Substitutions in an antibody Fv against a bacterial short chain dehydrogenase

The target is a bacterial short chain dehydrogenase, or possibly one domain of it: MNRTVLITGAGTGFGREIALRLAARQWTVIAGVEIPSQIFQLEHEAEQRGVVVQVEKLDVTDAADRARFSMLDVDVLLADFSHLRQFRVIL

The starting Fv, with heavy and light chains each numbered sequentially: VH: QVQLQESGPGLVKPSQTLSLTCTVSGGSLISRGYQWSWIRQPPGKGLEWIGVILYDGETNYSPSLKSRVSISWDTSKNQFSLKLSSVTPADTAVYYCARGLLRRNTYAIDYWGQGTMVTVSS VL: QSALTQPPSVSGTPGQSVTISCAGANNKIFPFMKVSWYQQLPGTAPKLMIYKDDKRPSGIPDRFSGSKSGNTASLTISGLQAEDEADYYCASLLNQTTYVFGTGTKLTVL

Folding the sequences together gives this model.
């Protein structure tokens, strides 16, 4: 069964690695990155690993960015990358 | 330039196994970043993705066909093949082999064979 | 049921613009998925026209353009020509392992 996840702060560090690894485990991954240049960087890394990650600009402090995700419904939201939980996301 | 050519019987009896081979020229099956697909199209109907074999030999199949489909390859002949078991007249279609490209984190099918018609009839 | 729904047919006259829509069944996730478009001329194999929502492969005229907004992807053909008469399919990954084609749209050039 394929699961869906939104990961905020996925442009660097632990968030980026979790996004790539969940995609490798056949999750549908939506990765929010804070800086536009991180979109290309994460997409390139996903390509190198042979996985697809749906990368979007998401600065959680920016109201316009949050509004673009208002209808998104995923199984899990990862904001601090310490836990996986199933819940609905309304940003 | 990559070219793909389907081959196999055009007529298959119900309950038998449909078997097709795609011969690839102008490129290698094992090139990283490429995926090798089968797609079918019943007469007068739309395209249906069947499945894929990846550069490392892993396969993924359409959930609706997974119990009956097998995709394999022979890298020494640069060929990949489709087997679809227990066919019925509903499996009558033009069958395409194709190359998929994973590029910039998206998947698209950039080269298609010409297609081969397979009729399932007694 | 297909996960991607297209109108069965659209029509236009030479020189006009036409738009073909592609709507995802799962409106909660589809806005974030990337869409490709394929042209199938009568009696031929499909040809990739657009990928990643709005990118054209080399050799595809710029009168073919793609866009995506909300739960709808669109292919727009401007400057319609007789040779554009074909079937058009959108397609997308449903997940990491499954690709799906839309229901298809027949374009008639009057």
């Amino acid at each position: 069964m394929n699961r869906t996840v939104l990961i905020t702060g996925a442009g660097t560090g632990f968030g980026r690695e979790i996004a790539l690894r969940l995609a490798a485990r056949q999750w549908t991954v939506i990765a929010g990155v804070e800086i536009p240049s991180q979109i290309f960087q994460l997409e390139h890394e996903a390509e190198q690993r042979g996985v697809v990650v749906q990368v979007e600009k998401l600065d959680v402090t920016d109201a316009a960015d949050r509004a673009r995700f208002s209808m998104l419904d995923v199984d899990v939201l990862l904001a601090d990358f310490s836990h996986l939980r199933q819940f609905r996301v309304i940003l | 330039q990559v070219q793909l050519q389907e081959s196999g019987p055009g007529l298959v009896k119900p309950s038998q196994t449909l078997s097709l081979t795609c011969t690839v020229s102008g490129g290698s099956l094992i090139s990283r970043g490429y995926q090798w697909s089968w797609i079918r199209q019943p007469p007068g109907k739309g395209l249906e993705w069947i499945g894929v074999i990846l550069y490392d030999g892993e396969t993924n199949y359409s959930p609706s066909l997974k119990s009956r489909v097998s995709i394999s390859w022979d890298t020494s002949k640069n060929q990949f093949s489709l087997k679809l078991s227990s066919v019925t007249p509903a499996d009558t279609a033009v069958y395409y082999c194709a190359r998929g490209l994973l590029r910039r984190n998206t998947y698209a099918i950039d080269y298609w064979g010409q297609g081969t018609m397979v009729t399932v009839s007694s | 049921q297909s996960a991607l729904t297209q109108p069965p047919s659209v029509s236009g006259t030479p020189g006009q613009s036409v738009t073909i829509s592609c709507a995802g069944a799962n409106n909660k996730i589809f806005p974030f998925m990337k869409v490709s478009w394929y042209q199938q001329l009568p009696g031929t194999a499909p040809k990739l026209m657009i990928y990643k929502d709005d990118k054209r492969p080399s050799g595809i005229p710029d009168r073919f353009s793609g866009s995506k907004s909300g739960n709808t992807a669109s292919l727009t053909i401007s400057g319609l020509q007789a040779e554009d008469e074909a079937d058009y399919y959108c397609a997308s990954l449903l997940n990491q392992t499954t690709y799906v084609f839309g229901t298809g749209t027949k374009l008639t050039v009057l």

All structures and binding outcomes here are computational estimates, and none has been measured.

1. Heavy N105G, in CDR-H3, is predicted to boost binding over the starting design. Heavy Asn105 rests against target Glu43 and Val53 and hydrogen bonds to the Val53 backbone. Glycine gives up that bond and only grazes Glu43 and the target stretch from Val52 to Gln54, so the contacts alone don't account for the gain. One possibility is that the asparagine costs more in crowding or lost hydration than its hydrogen bond repays. Glycine also allows backbone angles that other residues resist, which may help the loop settle. This variant becomes the running best.

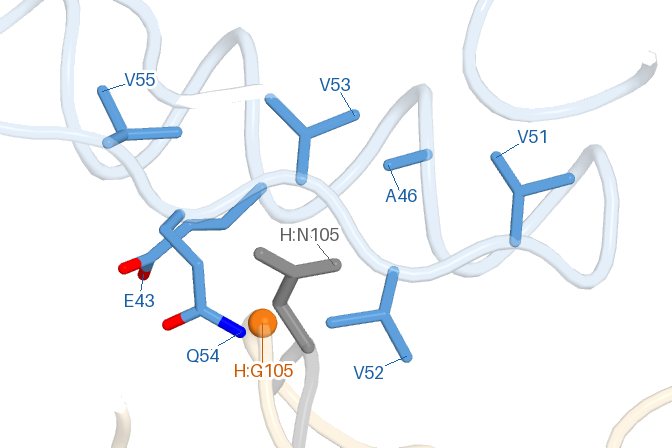
Heavy N105G near target Glu43, Val52, Val53 and Gln54, with the old side chain in gray, the new one in orange and target residues in blue. Throughout, dashed lines are the polar contacts of just the one model drawn; some don't hold up in repeat predictions, and the text doesn't count them.

2. Light N95T, in CDR-L3, outperforms the running best in silico. Asparagine and threonine both lie against target Asn2, so little changes at the site itself. The new contact is in CDR-L1, where light Pro31 now meets target Met71. Threonine stays small and polar, but its branched side chain restricts the backbone more, and it may shift how the light chain loops sit on the target. That is an inference, since the local contacts offer no clear reason. The substitution is carried forward along with heavy N105G.

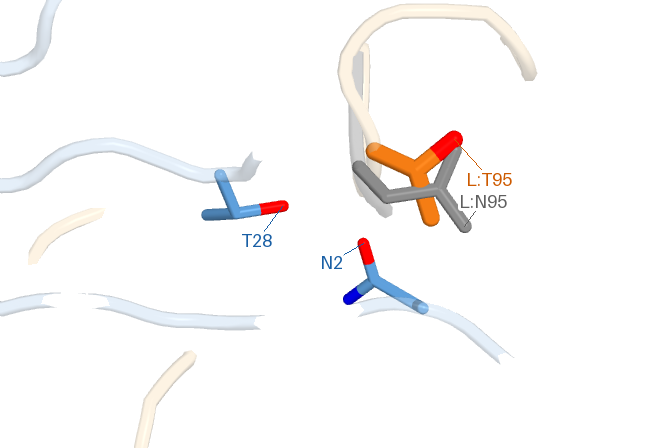
Light N95T beside target Asn2 and Thr28.

3. Heavy N60T, in CDR-H2, is computed to be unfavorable. Heavy Asn60 just reaches target Gln26, whereas threonine makes no lasting contact with the target. Farther away, heavy Arg32 loses its hydrogen bond to the backbone of target Gln48, and light Pro31 leaves Met71. The asparagine amide extends a little farther than the threonine hydroxyl and is a natural partner for a glutamine, which may matter here. With so faint an original contact, though, an indirect effect on the fit is just as plausible. Asparagine stays.

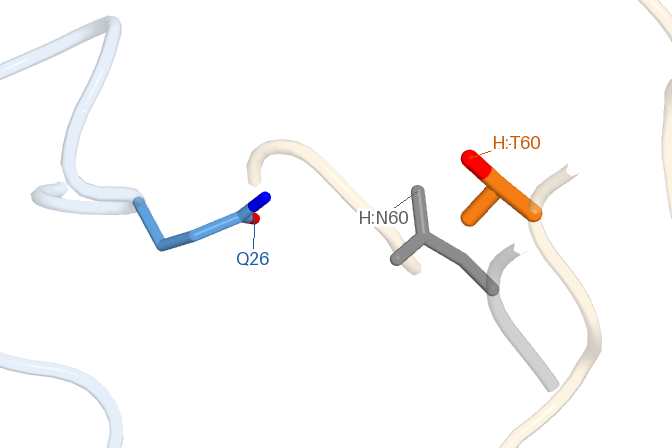
Heavy N60T and nearby target Gln26.

4. Light F32M, in CDR-L1, is predicted to diminish binding sharply. Light Phe32 sits among target Ile30, Glu56, Phe69 and Leu72, a mostly hydrophobic patch where strands, a helix and a loop come together. Methionine keeps Ile30, Glu56 and Phe69 but misses Leu72. Light Pro31 also loses Met71, while light Met33 picks up target Thr28. Methionine is hydrophobic too, so the likely issue is shape: a broad, rigid ring can cover this patch and pair with the Phe69 ring in a way that a thin, flexible chain cannot. The running best is unchanged.

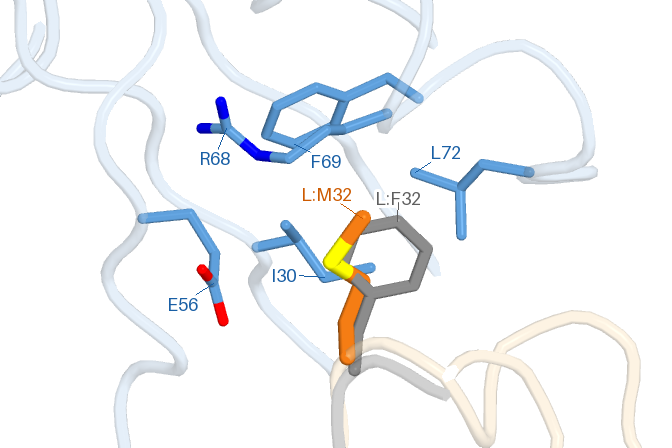
Light F32M among target Ile30, Glu56, Phe69 and Leu72.

5. Light Q96V, in CDR-L3, underperforms by a wide margin in silico. Light Gln96 lies against target Ala23, Gln26 and Val52, and its side chain hydrogen bonds to the backbone of both Trp27 and Val52. Valine touches Gln26 and Trp27 and makes a hydrogen bond to Thr28 through its own backbone, but it has no amide to replace the original bonds. Heavy Tyr55 gains a bond to the target Arg49 backbone, light Met33 gains Thr28, and light Pro31 loses Met71. The site appears to need a side chain long and polar enough to bridge two target loops through their main chain, so glutamine is retained.

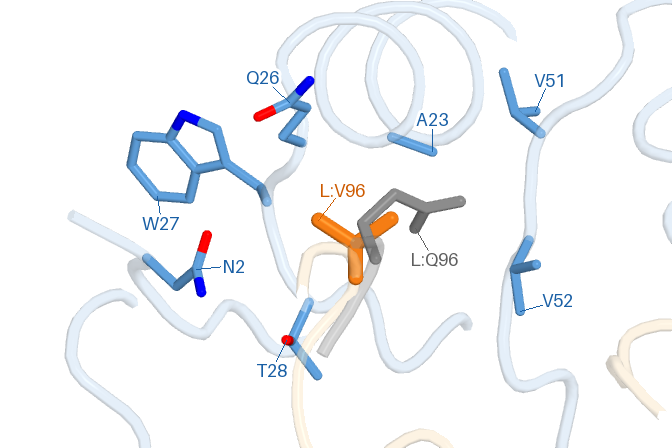
Light Q96V with target Ala23, Gln26, Trp27, Thr28 and Val52.

6. Light L93W + light T95K, both in CDR-L3, is predicted to be very damaging. Light Leu93 packs against target Val52, but the larger tryptophan finds no stable contact. Lysine at light 95 gives up the threonine's contact with target Asn2 and only brushes Thr28. The surroundings rearrange as well: light Thr97 now hydrogen bonds to Asn2, light Ile29 comes off target Ile30, and heavy Arg103 comes off target Glu47, among other shifts. Two bulkier residues may be more than this loop can fit against the target, although the effect can't be assigned to either one. Neither is kept.

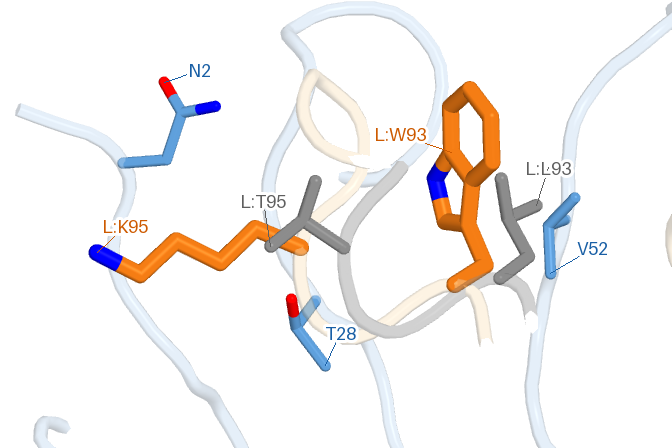
Light L93W + light T95K near target Asn2, Thr28 and Val52.

7. Light K34H, in CDR-L1, is expected to diminish binding. Light Lys34 forms a salt bridge with Glu56, on a target strand. Histidine loses it and makes only a glancing contact with Gln54. Because histidine is shorter and mostly uncharged at neutral pH, it probably lacks both the reach and the charge to pair with that carboxylate. No other contacts change, which makes the salt bridge a fairly direct explanation. Lysine remains in the running best.

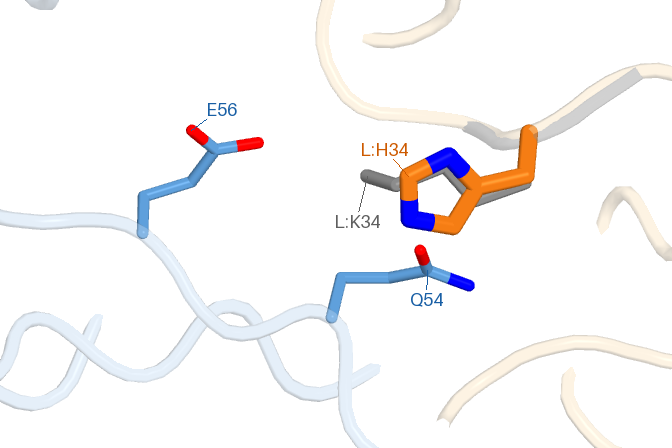
Light K34H next to target Gln54 and Glu56.

8. Heavy L102G, in CDR-H3, is computed to be strongly unfavorable. Heavy Leu102 covers target Gly50, Val51 and Val52, a nonpolar loop segment that follows a helix. With glycine there, the complex can no longer be modelled with confidence, so no new contacts can be described. The leucine probably acts as a hydrophobic anchor, and removing it both uncovers that surface and loosens CDR-H3. The benefit of glycine at heavy 105 evidently doesn't extend to this position in the same loop, and leucine is kept.

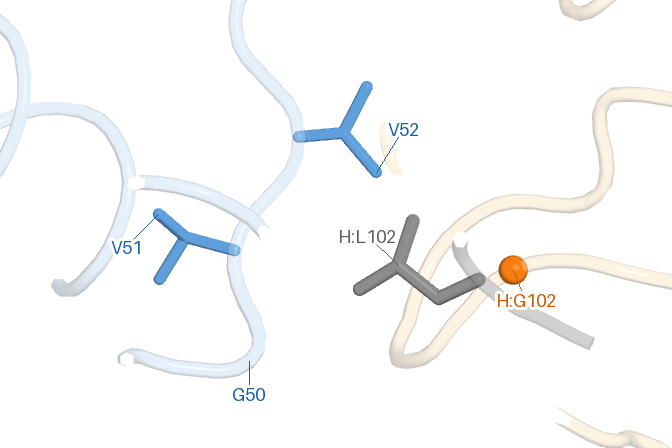
Heavy L102G at target Gly50, Val51 and Val52.

9. Light K28A + light K34L, both in CDR-L1, is predicted to weaken binding severely. Light Lys28 lies against target Asp73 and shares a backbone-to-backbone hydrogen bond with it, while light Lys34 holds the salt bridge to Glu56. This variant also yields no reliable binding arrangement. It removes positive charge beside both acidic residues, which is a reasonable guess at the cause. Variant 7 already suggests that Lys34 matters, but the cost of K28A alone is unknown, particularly since alanine could in principle keep a backbone bond. Both lysines stay.

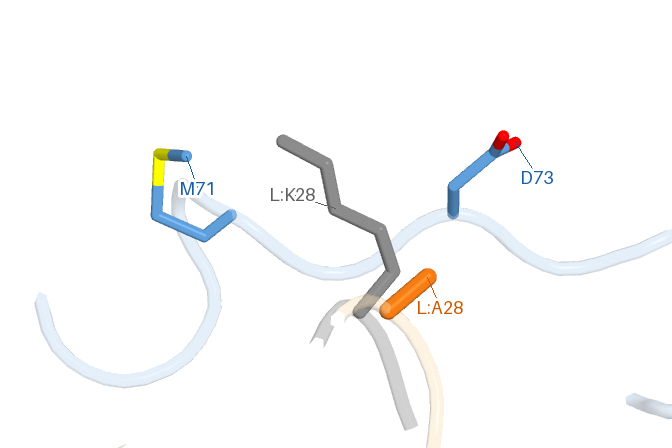
Light K28A, from light K28A + light K34L, beside target Met71 and Asp73.

10. Heavy L29I, in CDR-H1, is predicted to be tolerated, with essentially no change in binding. Neither leucine nor isoleucine makes a lasting target contact, and the two are alike in size and hydrophobicity. Heavy Arg103 does lose its contact with target Glu47, and light Pro31 its contact with Met71. Since those can disappear at no apparent cost, their loss is a weak explanation for the declines in other variants. The substitution brings no advantage and is not carried forward.

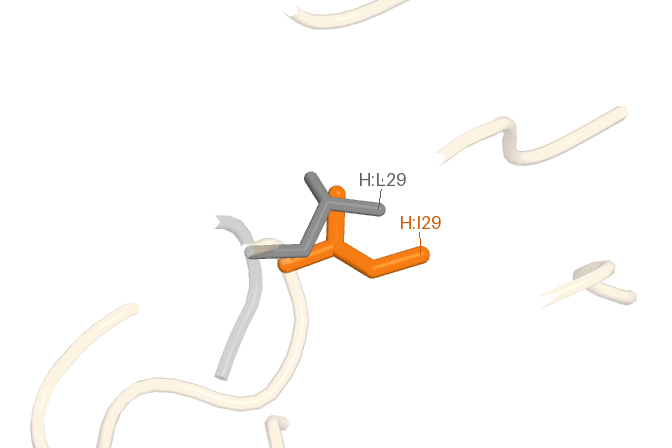
Heavy L29I, with no target residue close enough to be drawn.

11. Heavy R104S + light P31F falls far below the running best in silico. At heavy 104, in CDR-H3, the hydrogen bond to target Glu47 comes from the binder's backbone, so serine keeps it. At light 31, in CDR-L1, phenylalanine leaves Met71 and barely reaches target Arg68. Nearby, light Lys28 loses both its packing and its backbone bond with Asp73. Light Gln96 also shifts, dropping Ala23 and gaining Trp27 and a backbone bond to Thr28. Replacing a rigid proline with a large aromatic residue may reshape CDR-L1, but neither substitution is tested alone, so that remains a suspicion. Both are discarded.

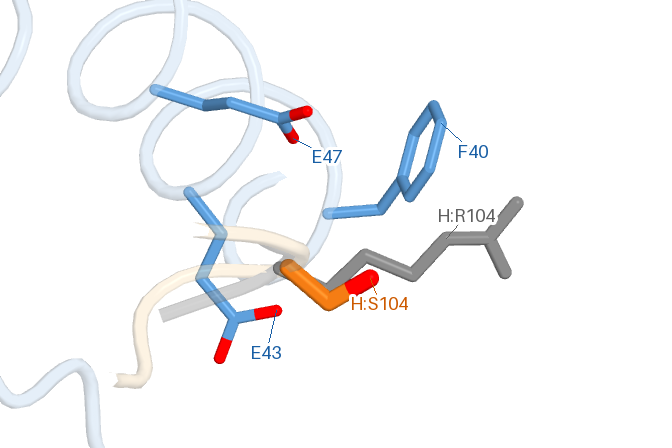
Heavy R104S, from heavy R104S + light P31F, near target Phe40, Glu43 and Glu47.

12. Heavy R32I, in CDR-H1, is predicted to be damaging. Heavy Arg32 hydrogen bonds to the backbone of target Gln48, near the end of a helix, where exposed carbonyls suit a positively charged donor. The isoleucine side chain cannot donate a hydrogen bond and only skims Glu47, Gln48 and Gly50. Light Met33 gains Thr28, while the heavy Arg103 and light Pro31 contacts drop away again. A long, polar side chain seems a better match for this spot than a branched hydrophobic one, and arginine is retained.

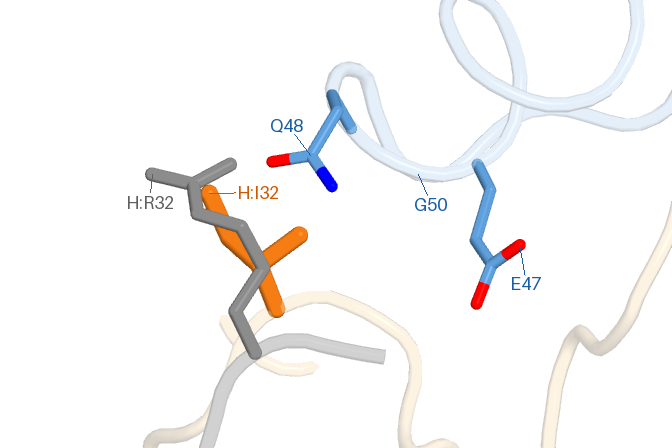
Heavy R32I facing target Glu47, Gln48 and Gly50.

13. Heavy G33L + heavy R104D is predicted to be advantageous. Heavy Gly33, in CDR-H1, has no stable target contact, whereas leucine reaches Glu47 and packs against it. Heavy Asp104 keeps the backbone hydrogen bond to Glu47, and heavy Gly105 now adds its own. Light Gln96 also gains a backbone bond to target Thr28. In exchange, heavy Arg32 loses its bond to Gln48, heavy Arg103 leaves Glu47, and light Thr95 leaves Asn2. Putting an aspartate near target glutamates looks unpromising by charge alone, but arginine, serine and aspartate all make the same backbone bond here. The gain may come from a snugger fit around Glu47, with no way to divide the credit. Both substitutions enter the running best.

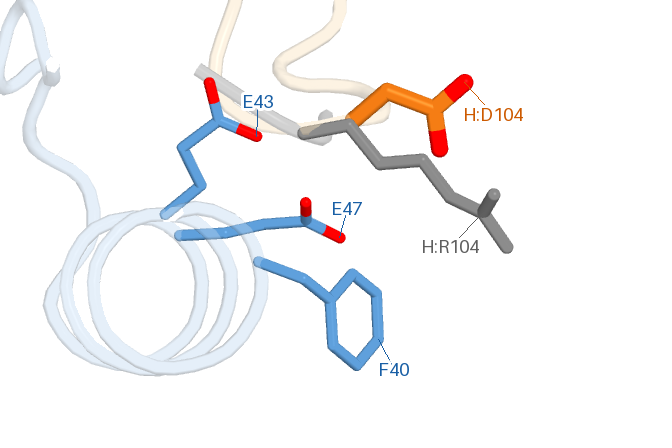
Heavy R104D, from heavy G33L + heavy R104D, near target Phe40, Glu43 and Glu47.

14. Heavy Y55W, in CDR-H2, is computed to be roughly neutral. Heavy Tyr55 makes only a marginal contact with target Arg49, and tryptophan has no consistent contact at all. The position seems to lie at the rim of the interface, where a larger ring finds nothing extra to cover and little is lost with the tyrosine hydroxyl. The running best keeps tyrosine.

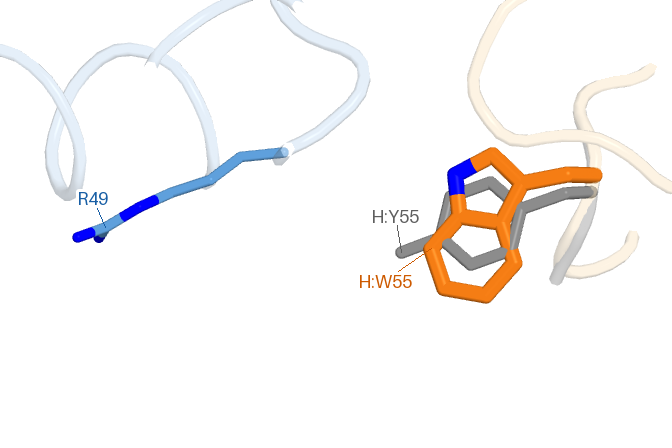
Heavy Y55W near target Arg49.

15. Light F32M, this time on the running best that includes heavy G33L + heavy R104D, underperforms in silico. The drop is clear, though smaller than in variant 4. As before, methionine keeps target Ile30, Glu56 and Phe69 and loses Leu72. No other contacts change on this occasion, which strengthens the inference that the phenylalanine ring itself fills the patch better. Phenylalanine stays.

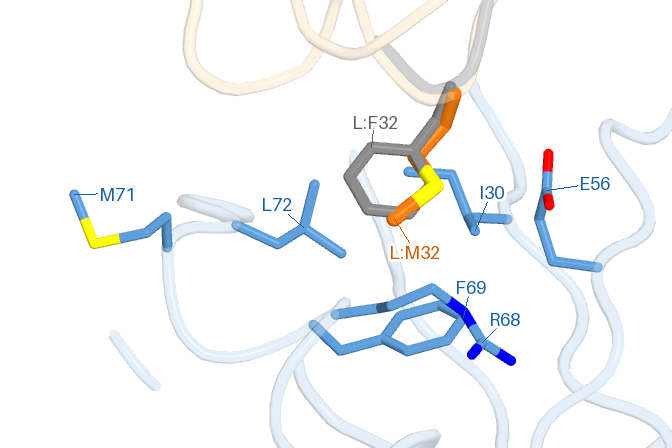
Light F32M in the later background, among target Ile30, Glu56, Phe69 and Leu72.

The best design overall is variant 13, which differs from the start by heavy G33L + heavy R104D + heavy N105G + light N95T. It is predicted to bind far better than the starting Fv, and its interface is modelled with confidence.

Its sequence is: VH: QVQLQESGPGLVKPSQTLSLTCTVSGGSLISRLYQWSWIRQPPGKGLEWIGVILYDGETNYSPSLKSRVSISWDTSKNQFSLKLSSVTPADTAVYYCARGLLRDGTYAIDYWGQGTMVTVSS VL: QSALTQPPSVSGTPGQSVTISCAGANNKIFPFMKVSWYQQLPGTAPKLMIYKDDKRPSGIPDRFSGSKSGNTASLTISGLQAEDEADYYCASLLTQTTYVFGTGTKLTVL

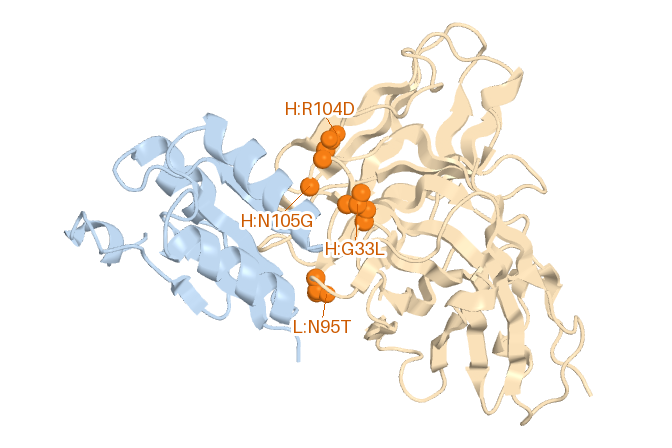
The whole final complex, with the target in pale blue, the binder in pale orange and the side chains that differ from the start as orange spheres.

For this target, the predictions favor two hydrophobic anchors: an aromatic ring at light 32 against target Ile30, Phe69 and Leu72, and a leucine at heavy 102 over the target loop at Gly50 and Val51. They also favor glutamine at light 96, to bond with the backbone of target Trp27 and Val52, and lysine at light 34, to pair with Glu56. Light Lys52 with target Glu43 and light Lys28 with Asp73 continue the pattern of lysines meeting acidic residues, though neither is tested alone.

Around target Glu47, the preferred arrangement is backbone hydrogen bonding from heavy Asp104 and Gly105 with packing from heavy Leu33, bearing in mind that the leucine and aspartate are supported only as a pair. Threonine is favored over asparagine at light 95. Heavy Arg32 and Asn60 are both worth keeping, and the latter hydrogen bonds to target Gln26 in the final model. Conservative changes at heavy 29 and 55 make little difference.

The predictions argue against thinning or removing either anchor, putting a short nonpolar residue at light 96, and neutralizing light 34. More tentatively, they discourage adding bulk at light 31, 93 and 95, where the compact proline, leucine and threonine appear to suit the target's surface.